# Side-chain changes in a nanobody against a HEPN domain-containing protein

The target was a HEPN domain-containing protein from Thermoplasmata.

Target sequence: MVEKKATSYSVEDAIKIADEIMKLGKDKKYNLGAFIHGLIFAQEYAIYSYKVPQQQIAIIKRDCHKYFKNINNQKKP

Starting nanobody, numbered sequentially along the chain: QVQLVESGGGLVQPRGSLRLSCAASGFTSSIFSMSWYRQAPGKEREMVSTIRIFSGRKNYSDSVKGRFTISRDNAKNTVYLHMNSLKPEDTAVYYCNASEWDDDPWGQGTQVTVSS

Predicted starting complex, target first:
């Protein structure tokens, strides 16, 4: 599948993007439930459209959980 | 739900330094960012510095860049404002603010006075 520069990004790039998405939702005053549902729609659409392999999804999820633990355990850069 | 308590304000001489603290308590996992604002008498409250909790990204107003540093102690849900090279125009009540989805709670403020 075609991926434009997908393998040349850092986890920090993804963290910044996620942070900006959350800010957008608050700034637009979306209902929280609708926003969460919309995020999941967008995620599933991207996985489908770009045929993201299940192994890659599992790795990304592991990265997310690890990062969340680090936020609570004070390992932020 | 979220409560913010500032401390560390006081009287300091020009070119001096001071560290403000803002301790967050309650349901703090919902906080997106924490910020310092200040308000001098007769003026509107203005942003001083912000830290994004998830990303760690920091922003500063032009008037404090290079002199103030914001930092966060995740273990205690505490944000600091390290103020160096203080000027009389930095005199103000400094307020801590948190940004949540449906609420933007404020602390009660801490006075910083810069004078000889």

Every structure here, and every gain, loss or lack of effect, was computed rather than measured.

## 1. Candidate R52G, F54Y, S99I

The predicted binding call for R52G, F54Y and S99I together was a large loss against the starting design, which remained the baseline. In the binder's CDR2, Arg52 had formed a salt bridge with target Asp19, while Phe54 lay against a largely hydrophobic helical patch. Ser99 in CDR3 had only grazed target Lys26. Glycine cannot make that salt bridge, but with no reliable model of the complex, the cause stayed uncertain.

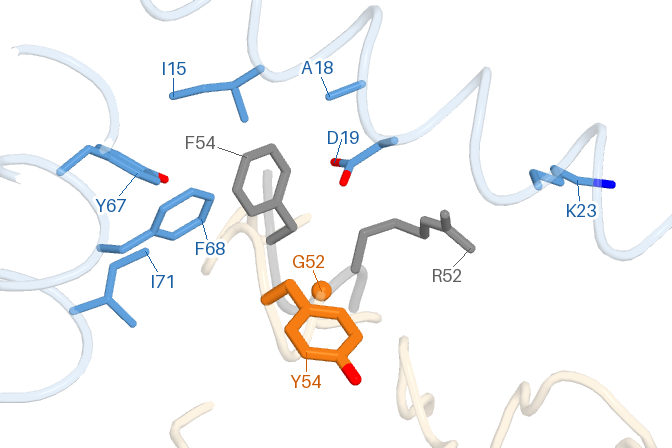
F54Y and R52G near target Ile15, Asp19, Lys23 and Tyr67, with old side chains in gray, new ones in orange and target residues in blue. Throughout, dashed lines are the polar contacts of just the one model drawn; some don't hold up in repeat predictions, and the text doesn't count them.

## 2. Candidate R52K, E100L, D104E

With R52K, E100L and D104E, the complex was predicted to form far less readily, and the baseline stood. In the binder's CDR3, Glu100 had hydrogen-bonded through its backbone to target Lys26, and Asp104 had paired with that lysine's charge. Lysine at binder position 52 kept the positive charge but lacked arginine's flat, multi-donor tip. The candidate could not be placed reliably, so no single change could be blamed.

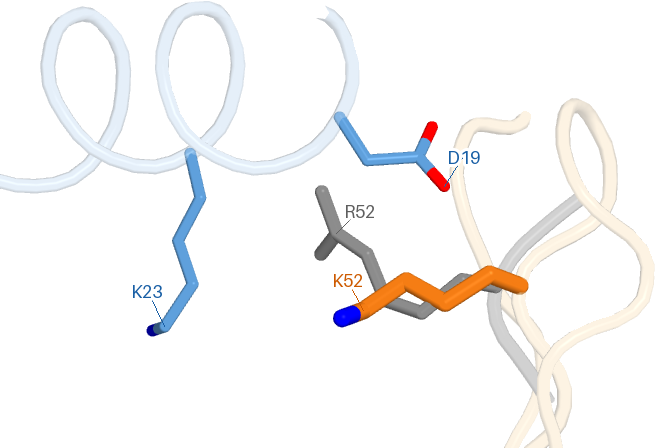
R52K beside target Asp19 and Lys23.

## 3. Candidate F54L

Per the model, F54L probably boosted affinity for the target, and it became the baseline. The binder's Leu54 kept contact with target Ala18, Asp19, Tyr67 and Phe68, along with the backbone hydrogen bond to Tyr67. It gave up target Ile15 and Ile71, though framework Asn74 of the binder now met Ile71. A smaller, more flexible hydrophobic side chain may have let the nanobody settle better against these helices.

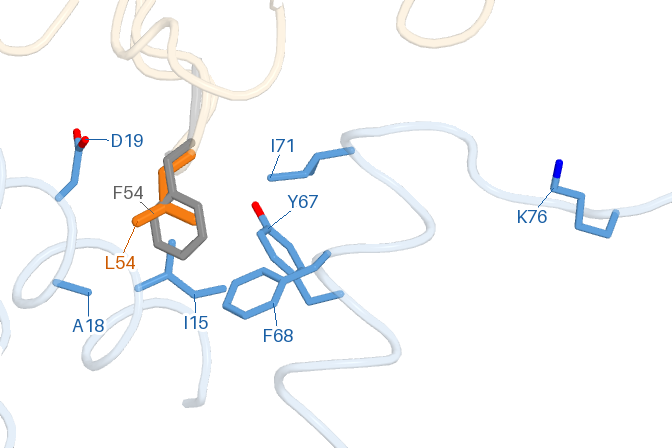
F54L among target Ile15, Ala18, Asp19, Tyr67, Phe68 and Ile71.

## 4. Candidate S55T, R57I, S99E

For S55T, R57I and S99E, the computed binding call was a gain, and all three entered the baseline. In CDR2, Thr55 traded serine's hydrogen bond to target Asp19 for contact with target Ile15. Ile57 made no lasting contact but removed a positive charge from beside target Lys16. The binder's Glu99 formed a salt bridge with target Lys23 and rested against Lys26, despite nearby target Asp27. Better charge matching to this lysine-rich helix was a plausible explanation, though the changes were not separated.

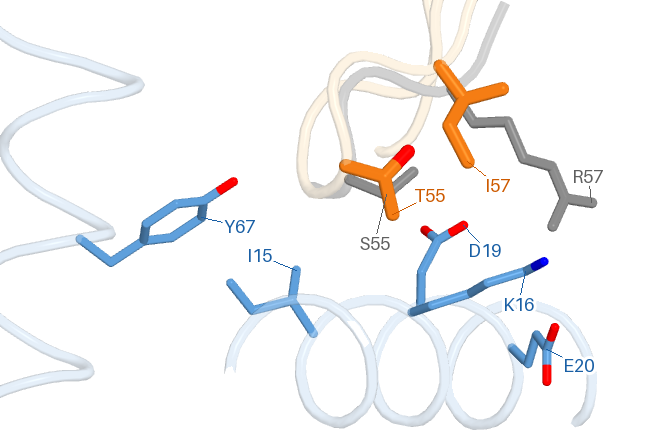
S55T and R57I near target Ile15, Lys16, Asp19 and Glu20.

## 5. Candidate R52G, T55R, D103G

After R52G, T55R and D103G, the complex was expected to form much less readily, so none was kept. The binder lost the arginine that paired with target Asp19 and gained a long side chain where Thr55 had fitted against target Ile15 and Asp19. Its Asp103, in CDR3, had hardly reached target Lys26. No dependable structure emerged to distinguish these effects.

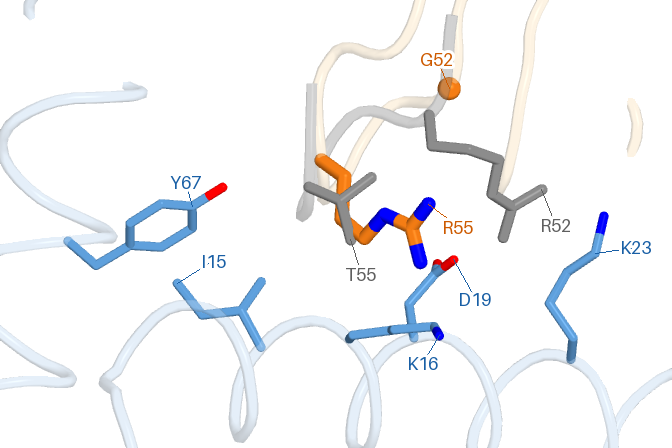
T55R and R52G near target Ile15, Lys16, Asp19 and Lys23.

## 6. Candidate E99D

According to the model, E99D probably lowered affinity, and the baseline kept glutamate. The binder's Asp99, shorter by one carbon, formed a salt bridge with target Lys26 instead of Lys23. Binder Trp101 also lost its backbone hydrogen bond to Lys26. The charge was unchanged, so side-chain reach appeared to matter.

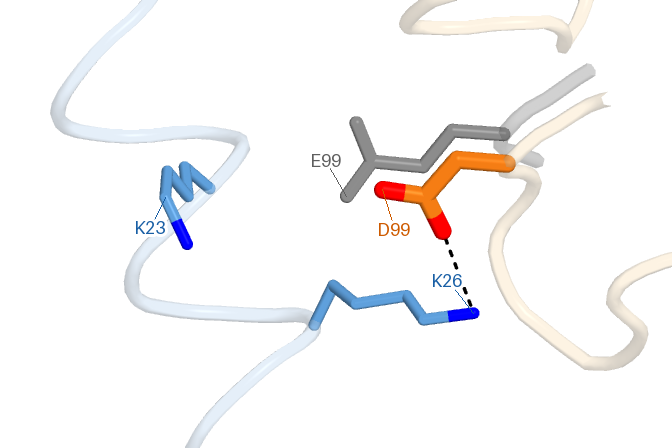
E99D beside target Lys23 and Lys26.

## 7. Candidate M34V, I57E, W101F

The predicted call for M34V, I57E and W101F was essentially no change, and the baseline was retained. Binder position 34, in CDR1, had no lasting target contact with either residue. Glu57 gained a salt bridge with target Lys16. In CDR3, Phe101 preserved tryptophan's contacts with target Gly25, Lys26, Tyr30, Leu32 and Phe35, but lost the hydrogen bonds to Lys26 and Tyr30. A gain and a loss may have cancelled, or both may have been small.

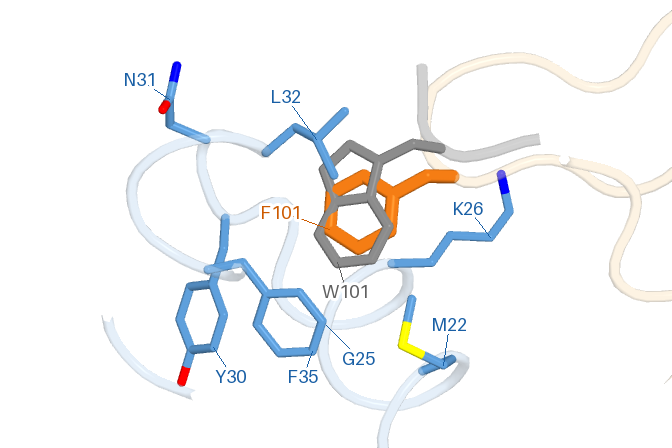
W101F among target Gly25, Lys26, Tyr30, Leu32 and Phe35.

## 8. Candidate M34V

With M34V alone, the complex was predicted to form about as readily as before, and the binder kept Met34. Neither methionine nor valine engaged the target steadily, which fitted the neutral result and suggested that this change had contributed little to the previous candidate.

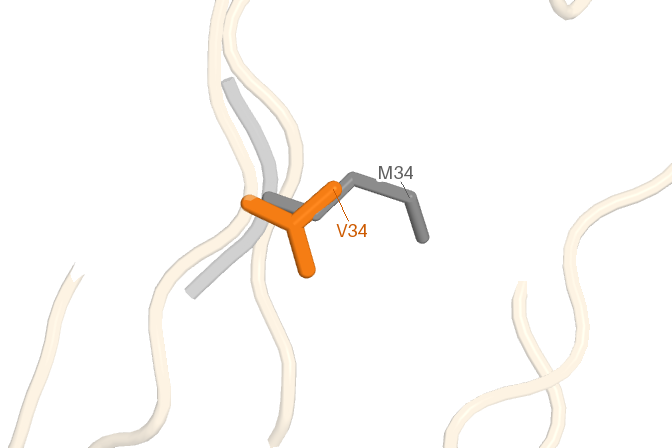
M34V, with no target residue close enough to draw.

## 9. Candidate D103E

In the model, D103E probably left affinity about where it was, and it was not adopted. Both acids at this CDR3 position only brushed target Lys26. The extra carbon evidently did not bring the charge into a lasting pair.

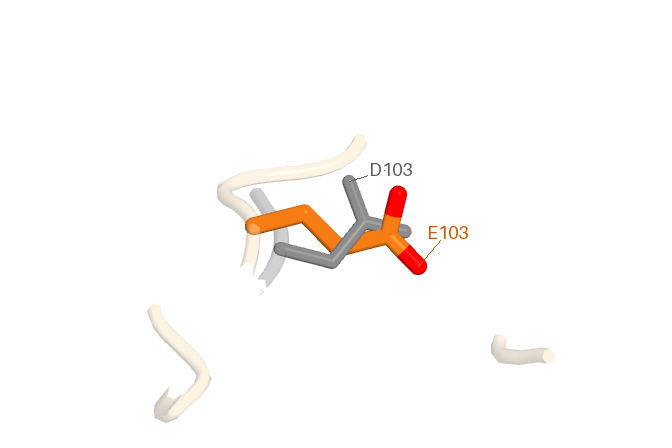
D103E, with no target residue near enough to be shown.

## 10. Candidate L54I, T55S, E99I

The computed binding call for L54I, T55S and E99I was a large loss, leaving the baseline in place. The binder's Ile54, branched closer to the backbone than leucine, picked up target Met22 but no longer lay against Ile15, Ala18 or Tyr67, although its backbone bond to Tyr67 survived. Ile99 could not keep the salt bridge with target Lys23. Ser55 regained its hydrogen bond to target Asp19, and binder Arg52 made further contacts, but these apparently did not compensate.

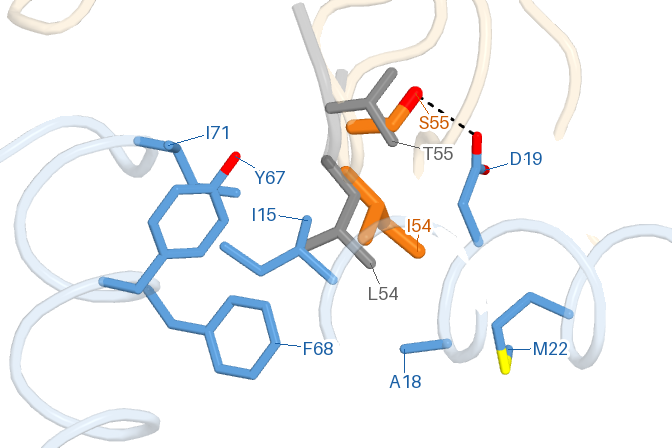
L54I and T55S near target Ile15, Ala18, Asp19, Met22 and Tyr67.

## 11. Candidate I53R

When the binder underwent I53R, the complex was expected to form about as readily, and the baseline stood. Ile53 in CDR2 had scarcely met target Ile71, whereas Arg53 hydrogen-bonded to target Asn72. A bond at the edge of an interface competes with water, which may explain why it brought no benefit.

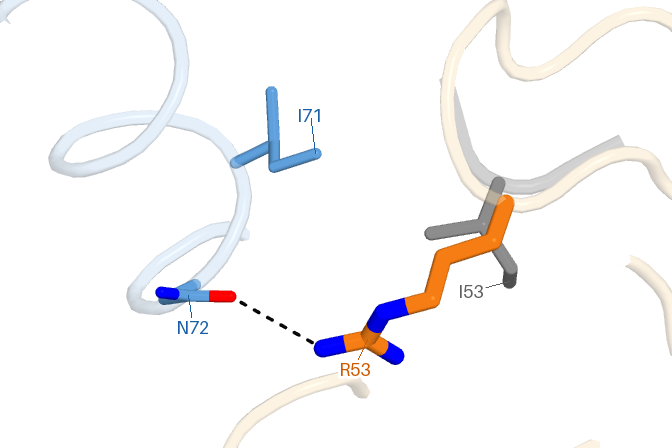
I53R beside target Ile71 and Asn72.

## 12. Candidate T55R

Per the model, T55R probably lowered affinity sharply, and it was discarded. The binder's Thr55 had touched target Ile15 and Asp19. Arg55 lay against Lys16 and Asp19 instead, without forming a salt bridge to the aspartate. A bulky, positive side chain seemed a poor fit beside a target lysine, and it may also have contributed to the loss in candidate 5.

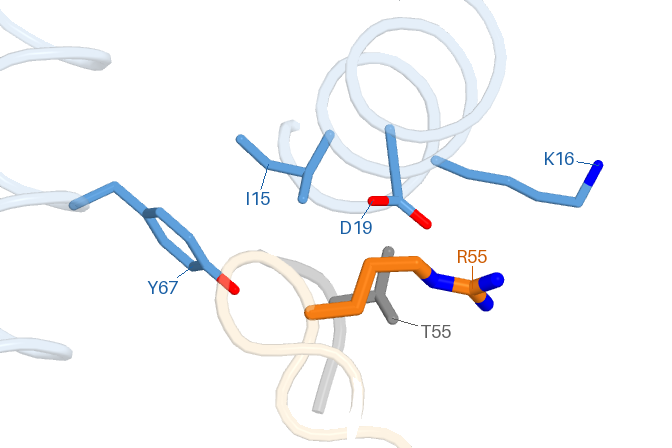
T55R near target Ile15, Lys16, Asp19 and Tyr67.

## 13. Candidate R52H, I53F, E99D

For R52H, I53F and E99D, the predicted call was a large loss, and the baseline was unchanged. Histidine is shorter than arginine and mostly uncharged, making it an unlikely substitute opposite target Asp19. Phe53 added bulk where the binder had grazed target Ile71, and E99D had already been unfavorable alone. The model gave no trustworthy arrangement in which to check these ideas.

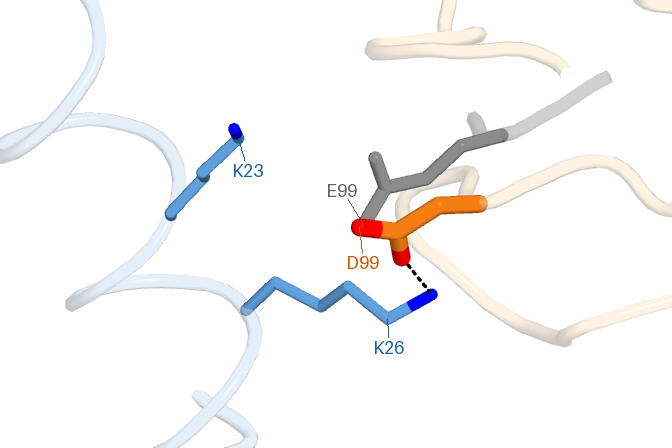
E99D with target Lys23 and Lys26.

## 14. Candidate R52V, T55S, D104L

With R52V, T55S and D104L, the complex was predicted to form far less readily, and none was carried forward. Hydrophobic residues replaced the binder's charged partners for target Asp19 and Lys26, while Ser55 removed a methyl group near target Ile15. Losing those salt bridges was a likely cause, though the candidate's position on the target remained unresolved.

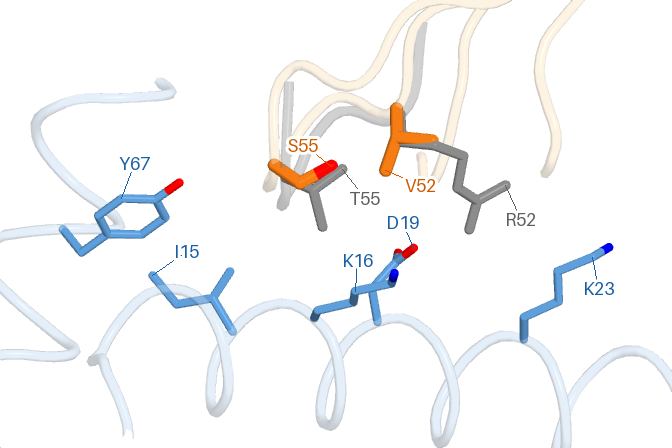
T55S and R52V, laid onto the earlier design's pose, near target Ile15, Asp19 and Lys23.

## 15. Candidate R52L, L54W, W101S

By the model's estimate, R52L, L54W and W101S probably cut affinity severely, so the baseline stayed. Leu52 offered no charge to target Asp19, and Trp54 put a large ring where leucine had been favored over phenylalanine. Ser101 removed the binder's aromatic cover over target Leu32 and Phe35. Any of these could have hurt, and no reliable complex was obtained.

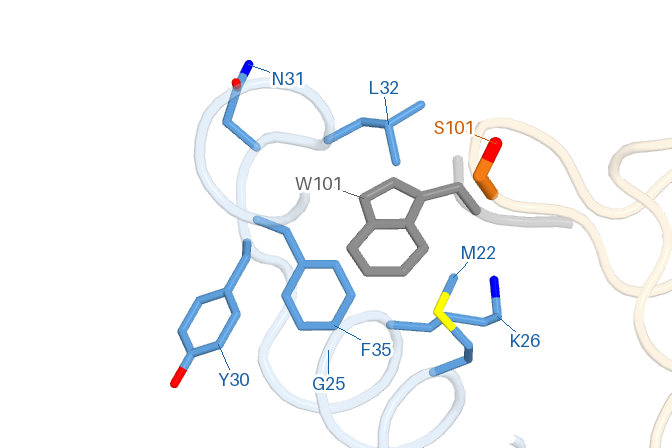
W101S, laid onto the earlier design's pose, near target Lys26, Tyr30, Leu32 and Phe35.

## 16. Candidate R52S, I53T, E99S

The computed call for R52S, I53T and E99S was a large loss, and the changes were dropped. The serines lacked the charge and length that had linked the binder to target Asp19 and Lys23, while Thr53 altered only a marginal contact with target Ile71. The missing ion pairs were the likelier cause, but the modelled placement was too uncertain to confirm it.

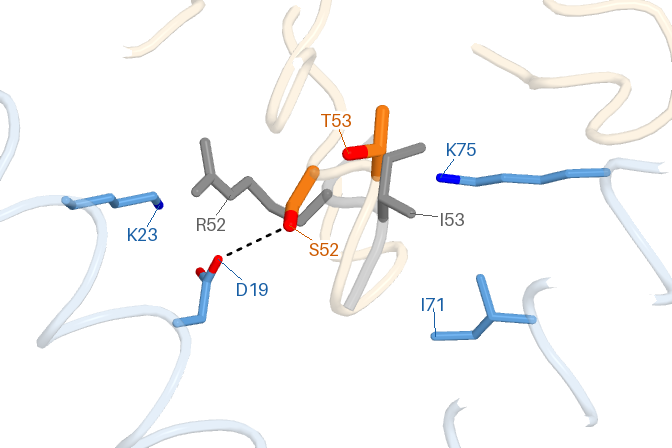
R52S and I53T near target Asp19, Lys23, Ile71 and Lys75.

## 17. Candidate F32W

After F32W, the complex was expected to form less readily, and the baseline kept phenylalanine. Both rings at this CDR1 position rested against target Met22 and Lys26, so the contacts did not explain the loss. The larger ring may simply have been harder to accommodate.

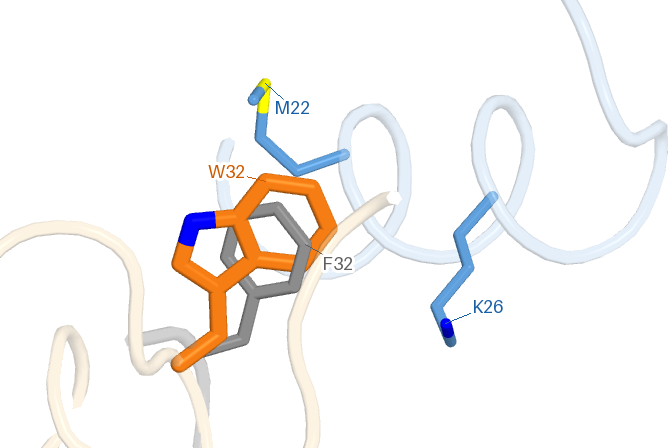
F32W against target Met22 and Lys26.

## 18. Candidate T28V, F32L, T55S

Per the model, T28V, F32L and T55S probably raised affinity, and they formed the new baseline. In CDR1, position 28 still had no lasting target contact, and Leu32 met target Met22 and Lys26 with less bulk. Ser55 restored the hydrogen bond to target Asp19. The binder's Arg52 now lay along target Asp19 and Lys23, and its Ile57 reached target Lys16, although Glu99 lost its salt bridge with Lys23 and Leu54 left target Ile15. Smaller side chains may have allowed a better fit, but no change could be credited alone.

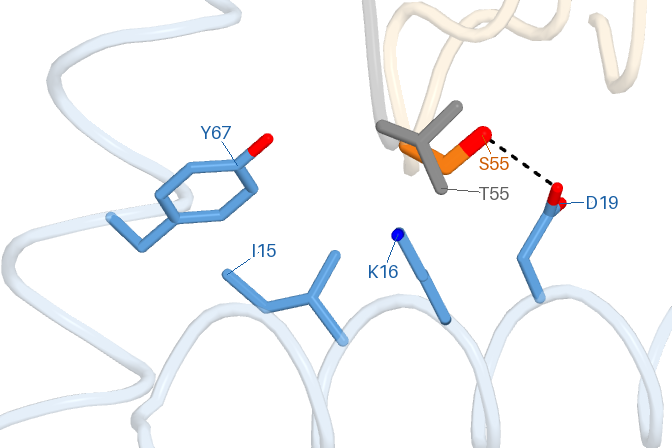
T55S near target Ile15, Lys16, Asp19 and Tyr67.

## 19. Candidate R52E

The predicted binding call for R52E was a large loss, and the binder kept arginine. The salt bridge with target Asp19 gave way to two negative charges side by side. Binder Glu52 and Glu99 each paired with target Lys23, but that did not rescue the design. This isolated change pointed to Asp19 as the charge that position 52 most needed to match.

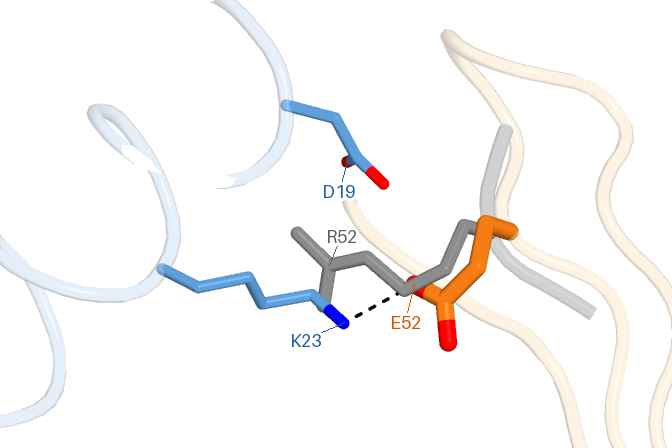
R52E beside target Asp19 and Lys23.

## What the target favored

The best design was candidate 18, predicted to bind far better than the start. It carried T28V, F32L, F54L, R57I and S99E, with position 55 back at serine, and its interface was modelled with confidence.

Final sequence: QVQLVESGGGLVQPRGSLRLSCAASGFVSSILSMSWYRQAPGKEREMVSTIRILSGIKNYSDSVKGRFTISRDNAKNTVYLHMNSLKPEDTAVYYCNAEEWDDDPWGQGTQVTVSS

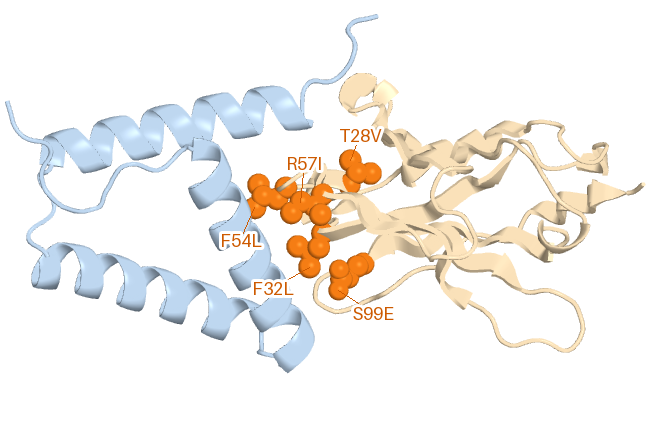
The final complex, with the target in pale blue, the binder in pale orange and side chains that differ from the start as orange spheres.

The predictions favored a binder built around target Asp19, with Arg52 supplying a salt bridge and a small hydroxyl residue at position 55, finally serine, beside it. Every candidate that replaced Arg52 fared far worse, although only glutamate was tested alone.

Hydrophobic contacts favored moderate size. Leucine outperformed phenylalanine at binder position 54, against target Ala18 and Tyr67. Leucine at position 32, against target Met22 and Lys26, was part of an improved combination. The target patch around Leu32 and Phe35 was covered by an aromatic ring at binder position 101, where tryptophan also supplied hydrogen bonds.

Around target Lys26, the predictions favored an acidic CDR3, with Asp104 forming a salt bridge, Glu100 bonding through its backbone, and glutamate preferred to aspartate at position 99. The changes tried at binder positions 34, 53 and 103 offered little alone. The things to avoid were losing Arg52, placing positive charge near target Lys16, especially at binder position 55, and enlarging position 32 to tryptophan.